Engineer: The target is a bacterial nucleotidyltransferase domain-containing protein: MKAIPLPPITDEVIHQVRDRIVEAVHPEQIWLFGSAARGKTREGSDLDLLVVMDLPEGVSHYAQAAKIHSLFRDLLVPMDIIVMPPEEFARWHSTPGHIARIATRDGVLLHG

The starting minibinder is: MEEELFEMYASSIFRVMLNGGEPTPSQLRRAEKFVKEAKKYGLNSPEELDKFMKEVDKKVLEKAKEYGYEEQVKKLAEAMREDYKKIFKSQ

Predicted structure:
Amino acid sequence: MKAIPLPPITDEVIHQVRDRIVEAVHPEQIWLFGSAARGKTREGSDLDLLVVMDLPEGVSHYAQAAKIHSLFRDLLVPMDIIVMPPEEFARWHSTPGHIARIATRDGVLLHG
Amino acid sequence: MEEELFEMYASSIFRVMLNGGEPTPSQLRRAEKFVKEAKKYGLNSPEELDKFMKEVDKKVLEKAKEYGYEEQVKKLAEAMREDYKKIFKSQ
């Protein structure tokens, strides 16, 4: 178990992040991927999240990701939040190098 | 290692594409890490790095073309190669 002077990426932090996203936007799935999914949360690791959800009408991937990111202004954890509609998730899940492929191959399903 | 380098670079293209064409908060750190790993792999000049990135771009563009995103990805990839070469030279 490791602690860093700024908030470390612990299971408790990850579960709190998951719960806030679920409550706020009711996504179909949330995947944790990247170094945190591999347990490597030292040395300024980012929290990488893929949120699979339908986009509200007129809201881009980017705009929705920014809204979700704003839920965590109180956390000092570097985050990348990627939002993807279910049809794009299915389209890209087997494409080498795509986030959908990486998340499903190496990630942890947090919700869904 | 070559597969890891492929994924590091290709995923950065897709991250920017999914972020409306703008860098994500972690993009600079990921670019710096990619360049460091590329040097460990044996890419020891901006020209060698550029060649590798162009090879990855070709594979990504094949998939982008199948799904109708070729032009978006091409523009992003061109810009990213220039930025990553600048990072290479600064290290």
């Amino acid at each position: 178990m490791k602690a860093i002077p700024l908030p470390p990426i612990t299971d408790e932090v990850i579960h709190q992040v998951r719960d806030r996203i679920v409550e706020a936007v009711h996504p179909e799935q949330i995947w944790l991927f990247g170094s945190a999914a591999r347990g490597k949360t030292r040395e300024g690791s980012d929290l990488d999240l893929l949120v699979v959800m339908d986009l509200p009408e007129g809201v881009s991937h980017y705009a929705q990701a920014a809204k979700i990111h704003s839920l965590f202004r109180d956390l000092l954890v570097p985050m990348d939040i990627i939002v993807m509609p279910p049809e794009e998730f299915a389209r890209w899940h087997s494409t080498p190098g795509h986030i959908a492929r990486i998340a499903t191959r190496d990630g942890v399903l947090l919700h869904g | 290692m070559e597969e890891e380098l492929f994924e590091m670079y290709a995923s950065s293209i897709f991250r920017v594409m999914l972020n409306g064409g703008e860098p994500t908060p972690s993009q600079l750190r990921r670019a710096e890490k990619f360049v460091k790993e590329a040097k460990k792999y044996g890419l020891n000049s901006p020209e060698e790095l550029d060649k590798f990135m162009k090879e990855v771009d070709k594979k990504v563009l094949e998939k982008a073309k199948e799904y109708g995103y070729e032009e978006q990805v091409k523009k992003l990839a061109e810009a990213m190669r220039e930025d990553y070469k600048k990072i290479f030279k600064s290290q």

Analyst: All structures and binding outcomes here are computed predictions, not measurements.

Engineer: Should I expect changing the binder's arginine 30 to glutamate and tyrosine 69 to tryptophan to leave binding intact?

Analyst: No, predicted binding worsens. Arg30 formed salt bridges with target Asp46, Asp48 and Asp80, while binder Tyr69 hydrogen-bonded to target Arg91 and touched Trp92. The mutant has no reliable pose. The aspartates probably repel glutamate, though either edit could contribute.

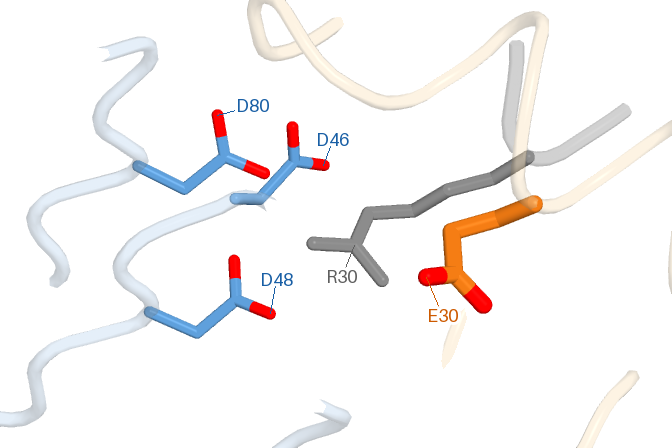
Arginine 30 to glutamate, old side chain gray and new orange, with target Asp46, Asp48 and Asp80 in blue. Each close-up shows one of several predicted models, with close polar atoms joined by dashes; the discussion ignores those that don't recur across predictions.

Engineer: Would phenylalanine 14 to asparagine with arginine 30 to tryptophan hurt?

Analyst: Yes, it's predicted to hurt badly, leaving the binder's placement uncertain. Phe14 lay against target Trp92, Gly97 and His98. Small, polar asparagine likely covers that patch poorly, and tryptophan lacks arginine's charge.

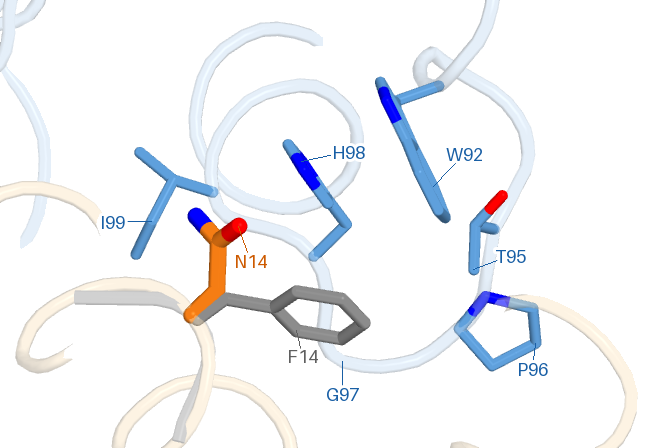
Phenylalanine 14 to asparagine, overlaid on the earlier pose beside target Trp92, Gly97 and His98.

Engineer: Does glutamate 7 to arginine with serine 11 to lysine improve on the working design?

Analyst: No, predicted binding declines sharply, with no convincing complex. Glu7 paired with target Arg105, and binder Ser11 made a backbone-to-backbone hydrogen bond with target Gly97. Charge repulsion, or crowding where the backbones meet, could be responsible.

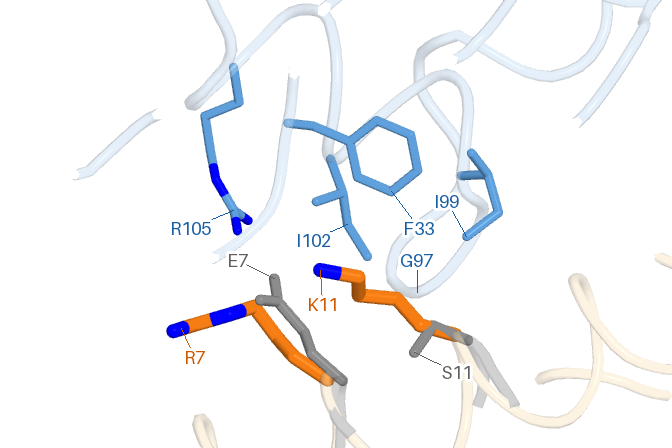
Glutamate 7 to arginine and serine 11 to lysine, overlaid on the earlier pose near target Gly97 and Arg105.

Engineer: Where does tyrosine 67 to phenylalanine land relative to the working design?

Analyst: About level in the predictions, so tyrosine stays. The ring still rests on target Arg91 and Trp92. Losing the hydroxyl removes a hydrogen bond to Arg91's backbone, which apparently matters little.

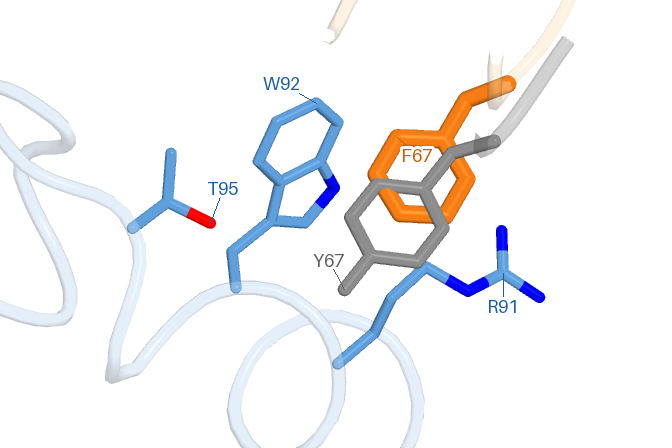
Tyrosine 67 to phenylalanine beside target Arg91 and Trp92.

Engineer: Gain, loss or no change from glutamate 7 to aspartate with phenylalanine 14 to glutamine?

Analyst: A predicted loss, without a dependable pose. Aspartate keeps the charge but may fall short of target Arg105, while glutamine gives up the ring against target Trp92. Their effects can't be separated.

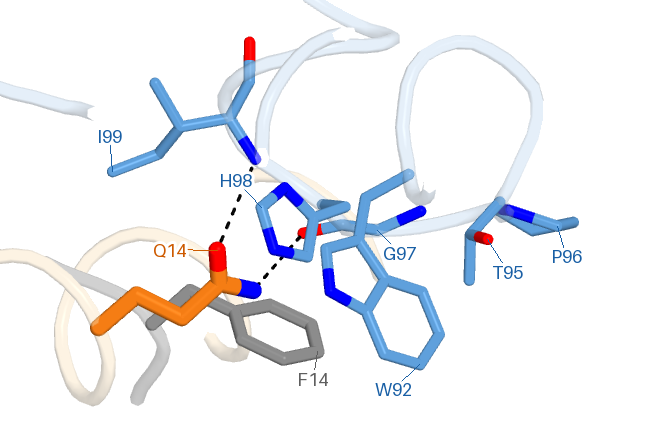
Phenylalanine 14 to glutamine beside target Trp92, Gly97 and His98.

Engineer: How does arginine 30 to tyrosine affect the favorability of binding?

Analyst: It drops steeply in the prediction, and no clear pose emerges. This lone edit suggests that a neutral ring cannot replace a positive charge among the target's three aspartates.

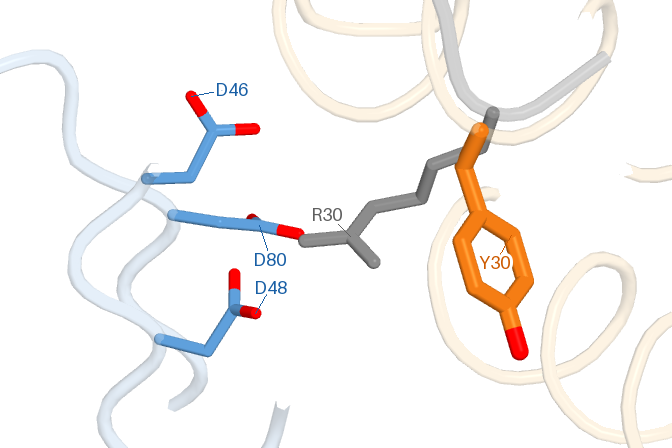
Arginine 30 to tyrosine beside target Asp46, Asp48 and Asp80.

Engineer: Should I expect arginine 15 to histidine with arginine 29 to methionine to change binding?

Analyst: Yes, much for the worse, with no trustworthy complex predicted. Arg15 bridged to target Asp48 and Asp80 and touched Phe33 and Ile99, while binder Arg29 paired with target Asp46. Both edits remove positive charge that this acidic patch probably needs.

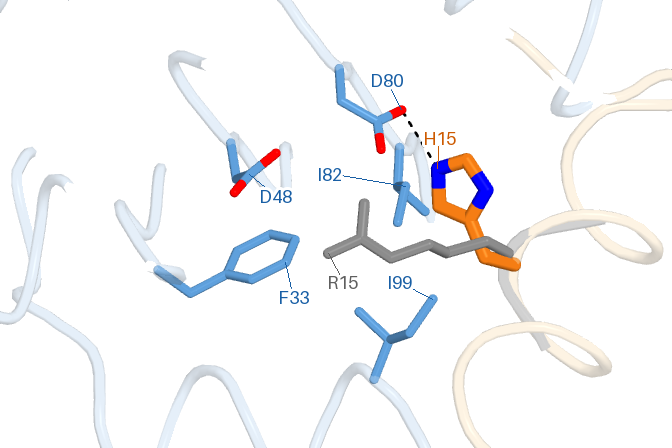
Arginine 15 to histidine beside target Phe33, Asp48, Asp80 and Ile99.

Engineer: Would proline 25 to phenylalanine with serine 26 to valine hurt?

Analyst: Yes, the predicted damage is large and the pose unresolved. Pro25 only grazed the target, but Ser26 hydrogen-bonded to target Asp80 and touched Asp46. Valine lacks serine's hydroxyl, and replacing proline may disturb the start of the binder's second helix.

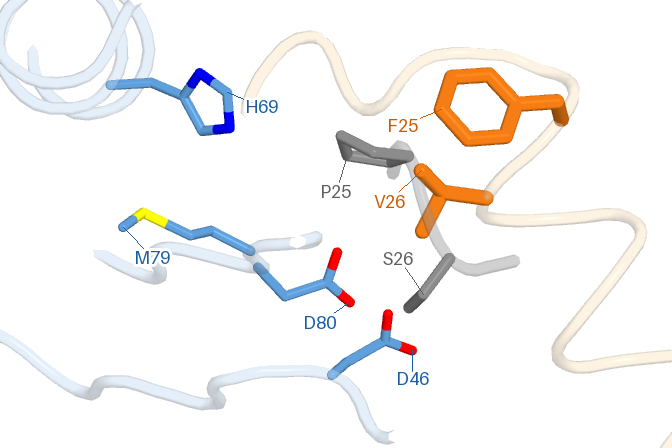
Proline 25 to phenylalanine and serine 26 to valine, overlaid on the earlier pose near target Asp46 and Asp80.

Engineer: Does arginine 15 to histidine alone improve on the working design?

Analyst: No, predicted binding falls sharply, again without a credible pose, even with binder Arg29 present. Shorter and mostly neutral, histidine probably cannot maintain the bridges to target Asp48 and Asp80.

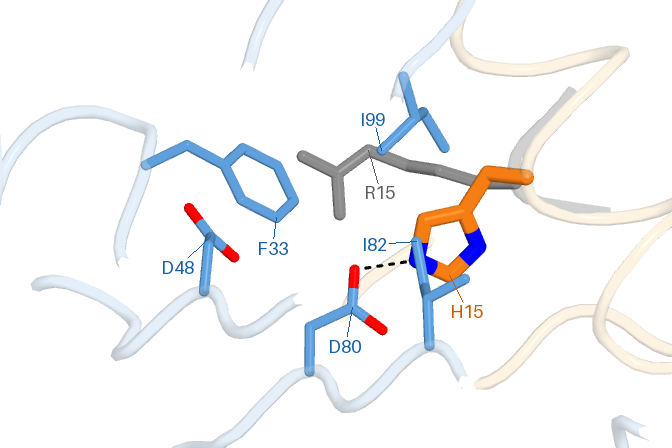
Arginine 15 to histidine near target Asp48, Asp80 and Ile82.

Engineer: Where does phenylalanine 14 to tyrosine with leucine 28 to lysine land?

Analyst: Above the working design in predicted binding, so both edits are kept. Tyr14 retains the contacts with target Trp92, Gly97 and His98, and binder position 28 has no stable contact before or after. Binder Lys63 gains target Trp92, while binder Arg30 loses its bridge to target Asp46. These contacts don't clearly explain the gain.

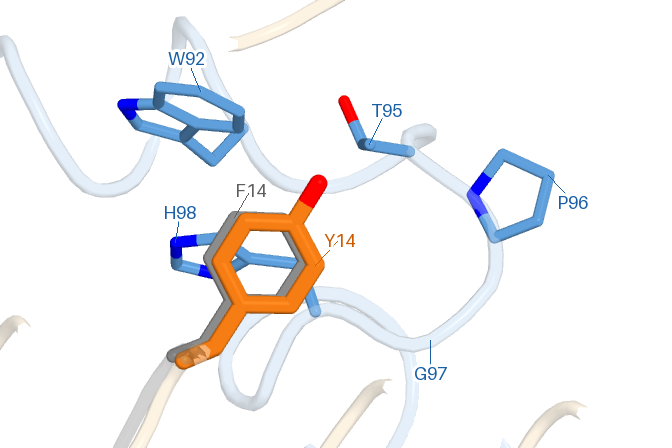
Phenylalanine 14 to tyrosine beside target Trp92, Gly97 and His98.

Engineer: Gain, loss or no change from proline 25 to leucine?

Analyst: Essentially no predicted change, so proline stays. Either residue merely brushes the target. Binder Arg30 regains its bridge to target Asp46, while binder Ser26 loses its backbone hydrogen bond to target Asp80, perhaps an even trade.

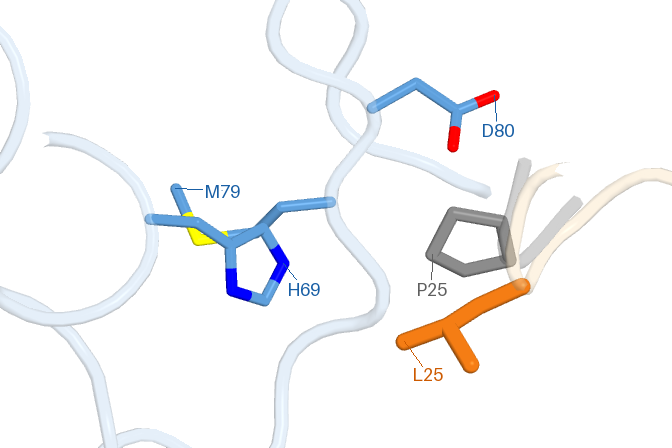
Proline 25 to leucine beside target His69, Met79 and Asp80.

Engineer: How does phenylalanine 6 to leucine affect the favorability of binding?

Analyst: It's predicted to go down. Phe6 rested on target Pro96, whereas leucine makes no lasting contact. Aromatic rings stack well against proline, and leucine probably lacks the reach.

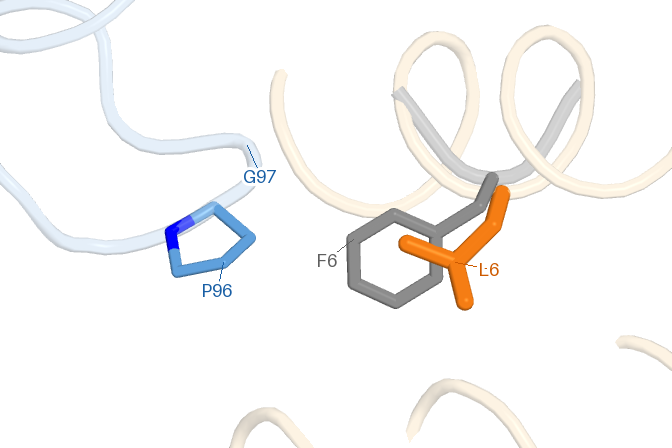
Phenylalanine 6 to leucine beside target Pro96 and Gly97.

Engineer: Should I expect leucine 18 to isoleucine with asparagine 19 to leucine to change binding?

Analyst: Yes, for the better in the prediction, and this mutant becomes the working design. Ile18 keeps target Ile82 and adds His61, while Leu19 keeps target Tyr62 and adds Ile82. Binder Ala10, Met17 and Glu22 also gain contacts, although Thr24 lets go of target Asp80 and Ser26 of target Asp46. Better nonpolar packing is plausible, but neither edit earns sole credit.

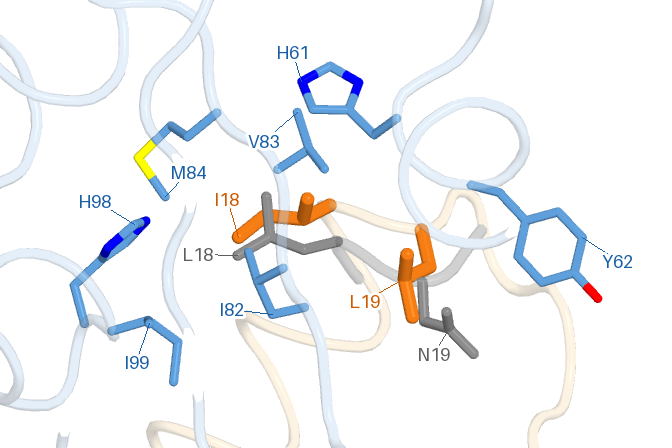
Leucine 18 to isoleucine and asparagine 19 to leucine beside target His61, Tyr62 and Ile82.

Engineer: Would lysine 63 to tyrosine with tyrosine 67 to phenylalanine hurt?

Analyst: Yes, it's predicted to hurt greatly. Tyr63 keeps target Trp92 and Thr95, adding His98 and a hydrogen bond to Pro96's backbone. Phe67 keeps target Arg91 and Trp92, adding Glu87 and Glu88. But the binder shifts, pulling its Phe6 off target Pro96 and its Ala10 off target Gly97. The new contacts may come at the expense of the overall fit.

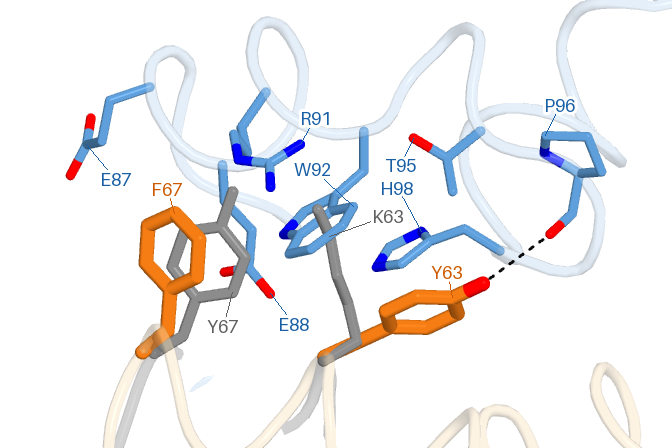
Lysine 63 to tyrosine and tyrosine 67 to phenylalanine near target Arg91, Trp92 and Pro96, with the old binder overlaid on the new pose.

Engineer: Does tyrosine 67 to valine improve on the working design?

Analyst: Yes, predicted binding improves, and valine is carried forward. It touches target Arg91 and Trp92 just as tyrosine did, so the contacts don't explain why. A compact side chain may simply fit more easily.

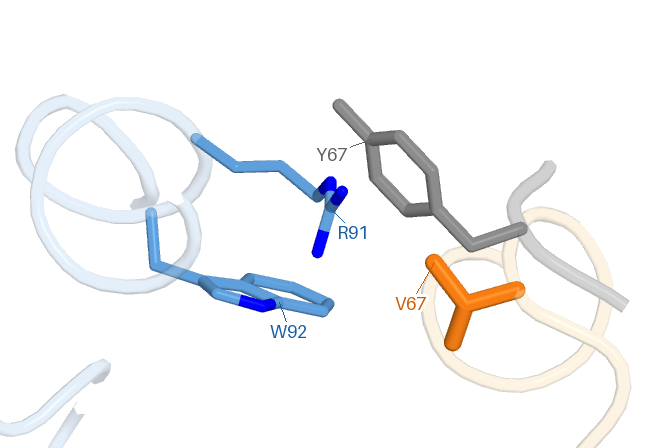
Tyrosine 67 to valine beside target Arg91 and Trp92.

Engineer: Where does glutamate 7 to alanine land?

Analyst: Far below the working design in predicted binding, with no settled pose. Glu7 lay against target Ile102 and paired with Arg105. Alanine has neither the length nor the charge, suggesting these contacts anchor the binder.

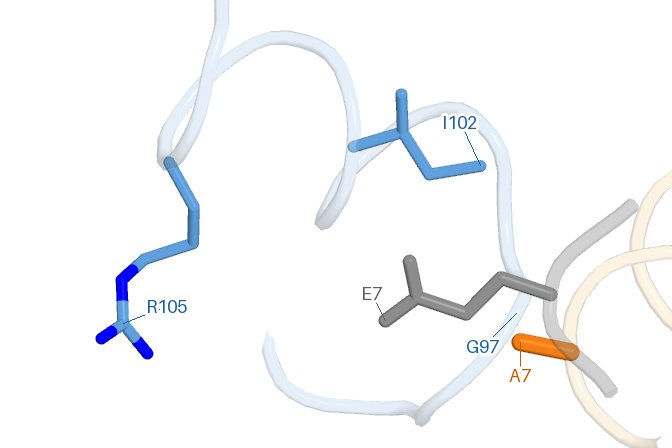
Glutamate 7 to alanine beside target Ile102 and Arg105.

Engineer: Gain, loss or no change from serine 26 to aspartate with valine 67 to isoleucine?

Analyst: A large predicted loss. Ser26 hydrogen-bonded to target Asp80, whereas aspartate puts negative charge beside target Asp46 and Asp80. Ile67 keeps target Trp92 but loses Arg91. Binder Arg15 also loses its bridge to target Asp48, and binder Leu19 and Glu22 lose packing. Repulsion is a likely cause, though neither edit is isolated.

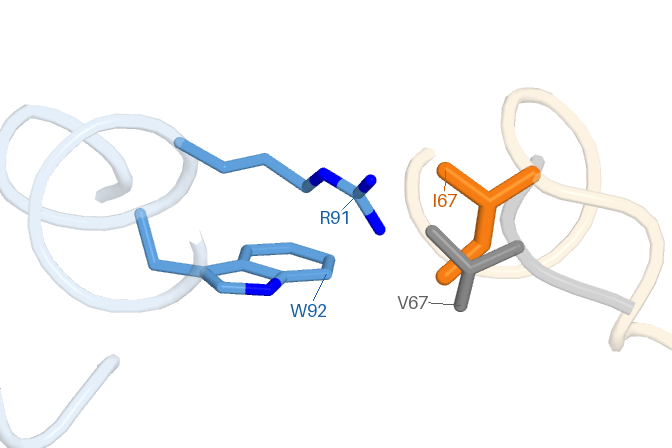
Valine 67 to isoleucine beside target Arg91 and Trp92.

Engineer: Which design is best overall?

Analyst: The working design carrying Tyr14, Ile18, Leu19, Lys28 and Val67, which has a confidently modelled interface and is predicted to bind far better than the start: MEEELFEMYASSIYRVMILGGEPTPSQKRRAEKFVKEAKKYGLNSPEELDKFMKEVDKKVLEKAKEVGYEEQVKKLAEAMREDYKKIFKSQ

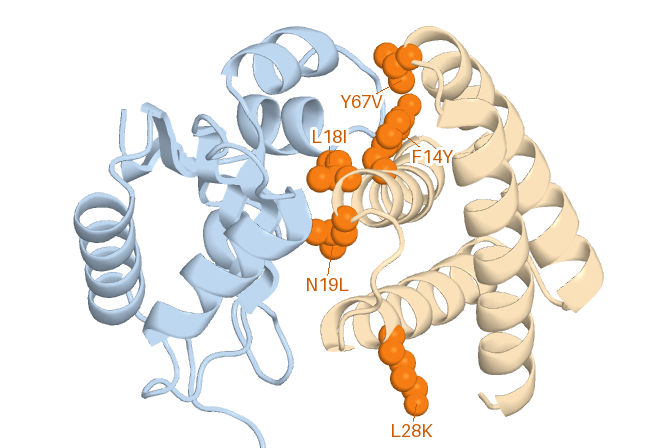
The final complex, target pale blue and binder pale orange, with side chains that differ from the start as orange spheres.

Engineer: What does this target want from a binder?

Analyst: The predictions favor arginines at binder positions 15 and 30, facing target Asp48 and Asp80, and glutamate at 7, facing target Arg105. They also favor phenylalanine at 6 against target Pro96, and compact valine at 67 against target Arg91 and Trp92.

Paired edits give less certain support for an aromatic ring at binder position 14, nonpolar side chains at 18 and 19 around target Ile82, and a small, neutral hydrogen-bond donor at 26. The predictions argue against removing the charged anchors, bringing negative charge to the target's aspartates, or adding bulky contacts that shift the whole binder.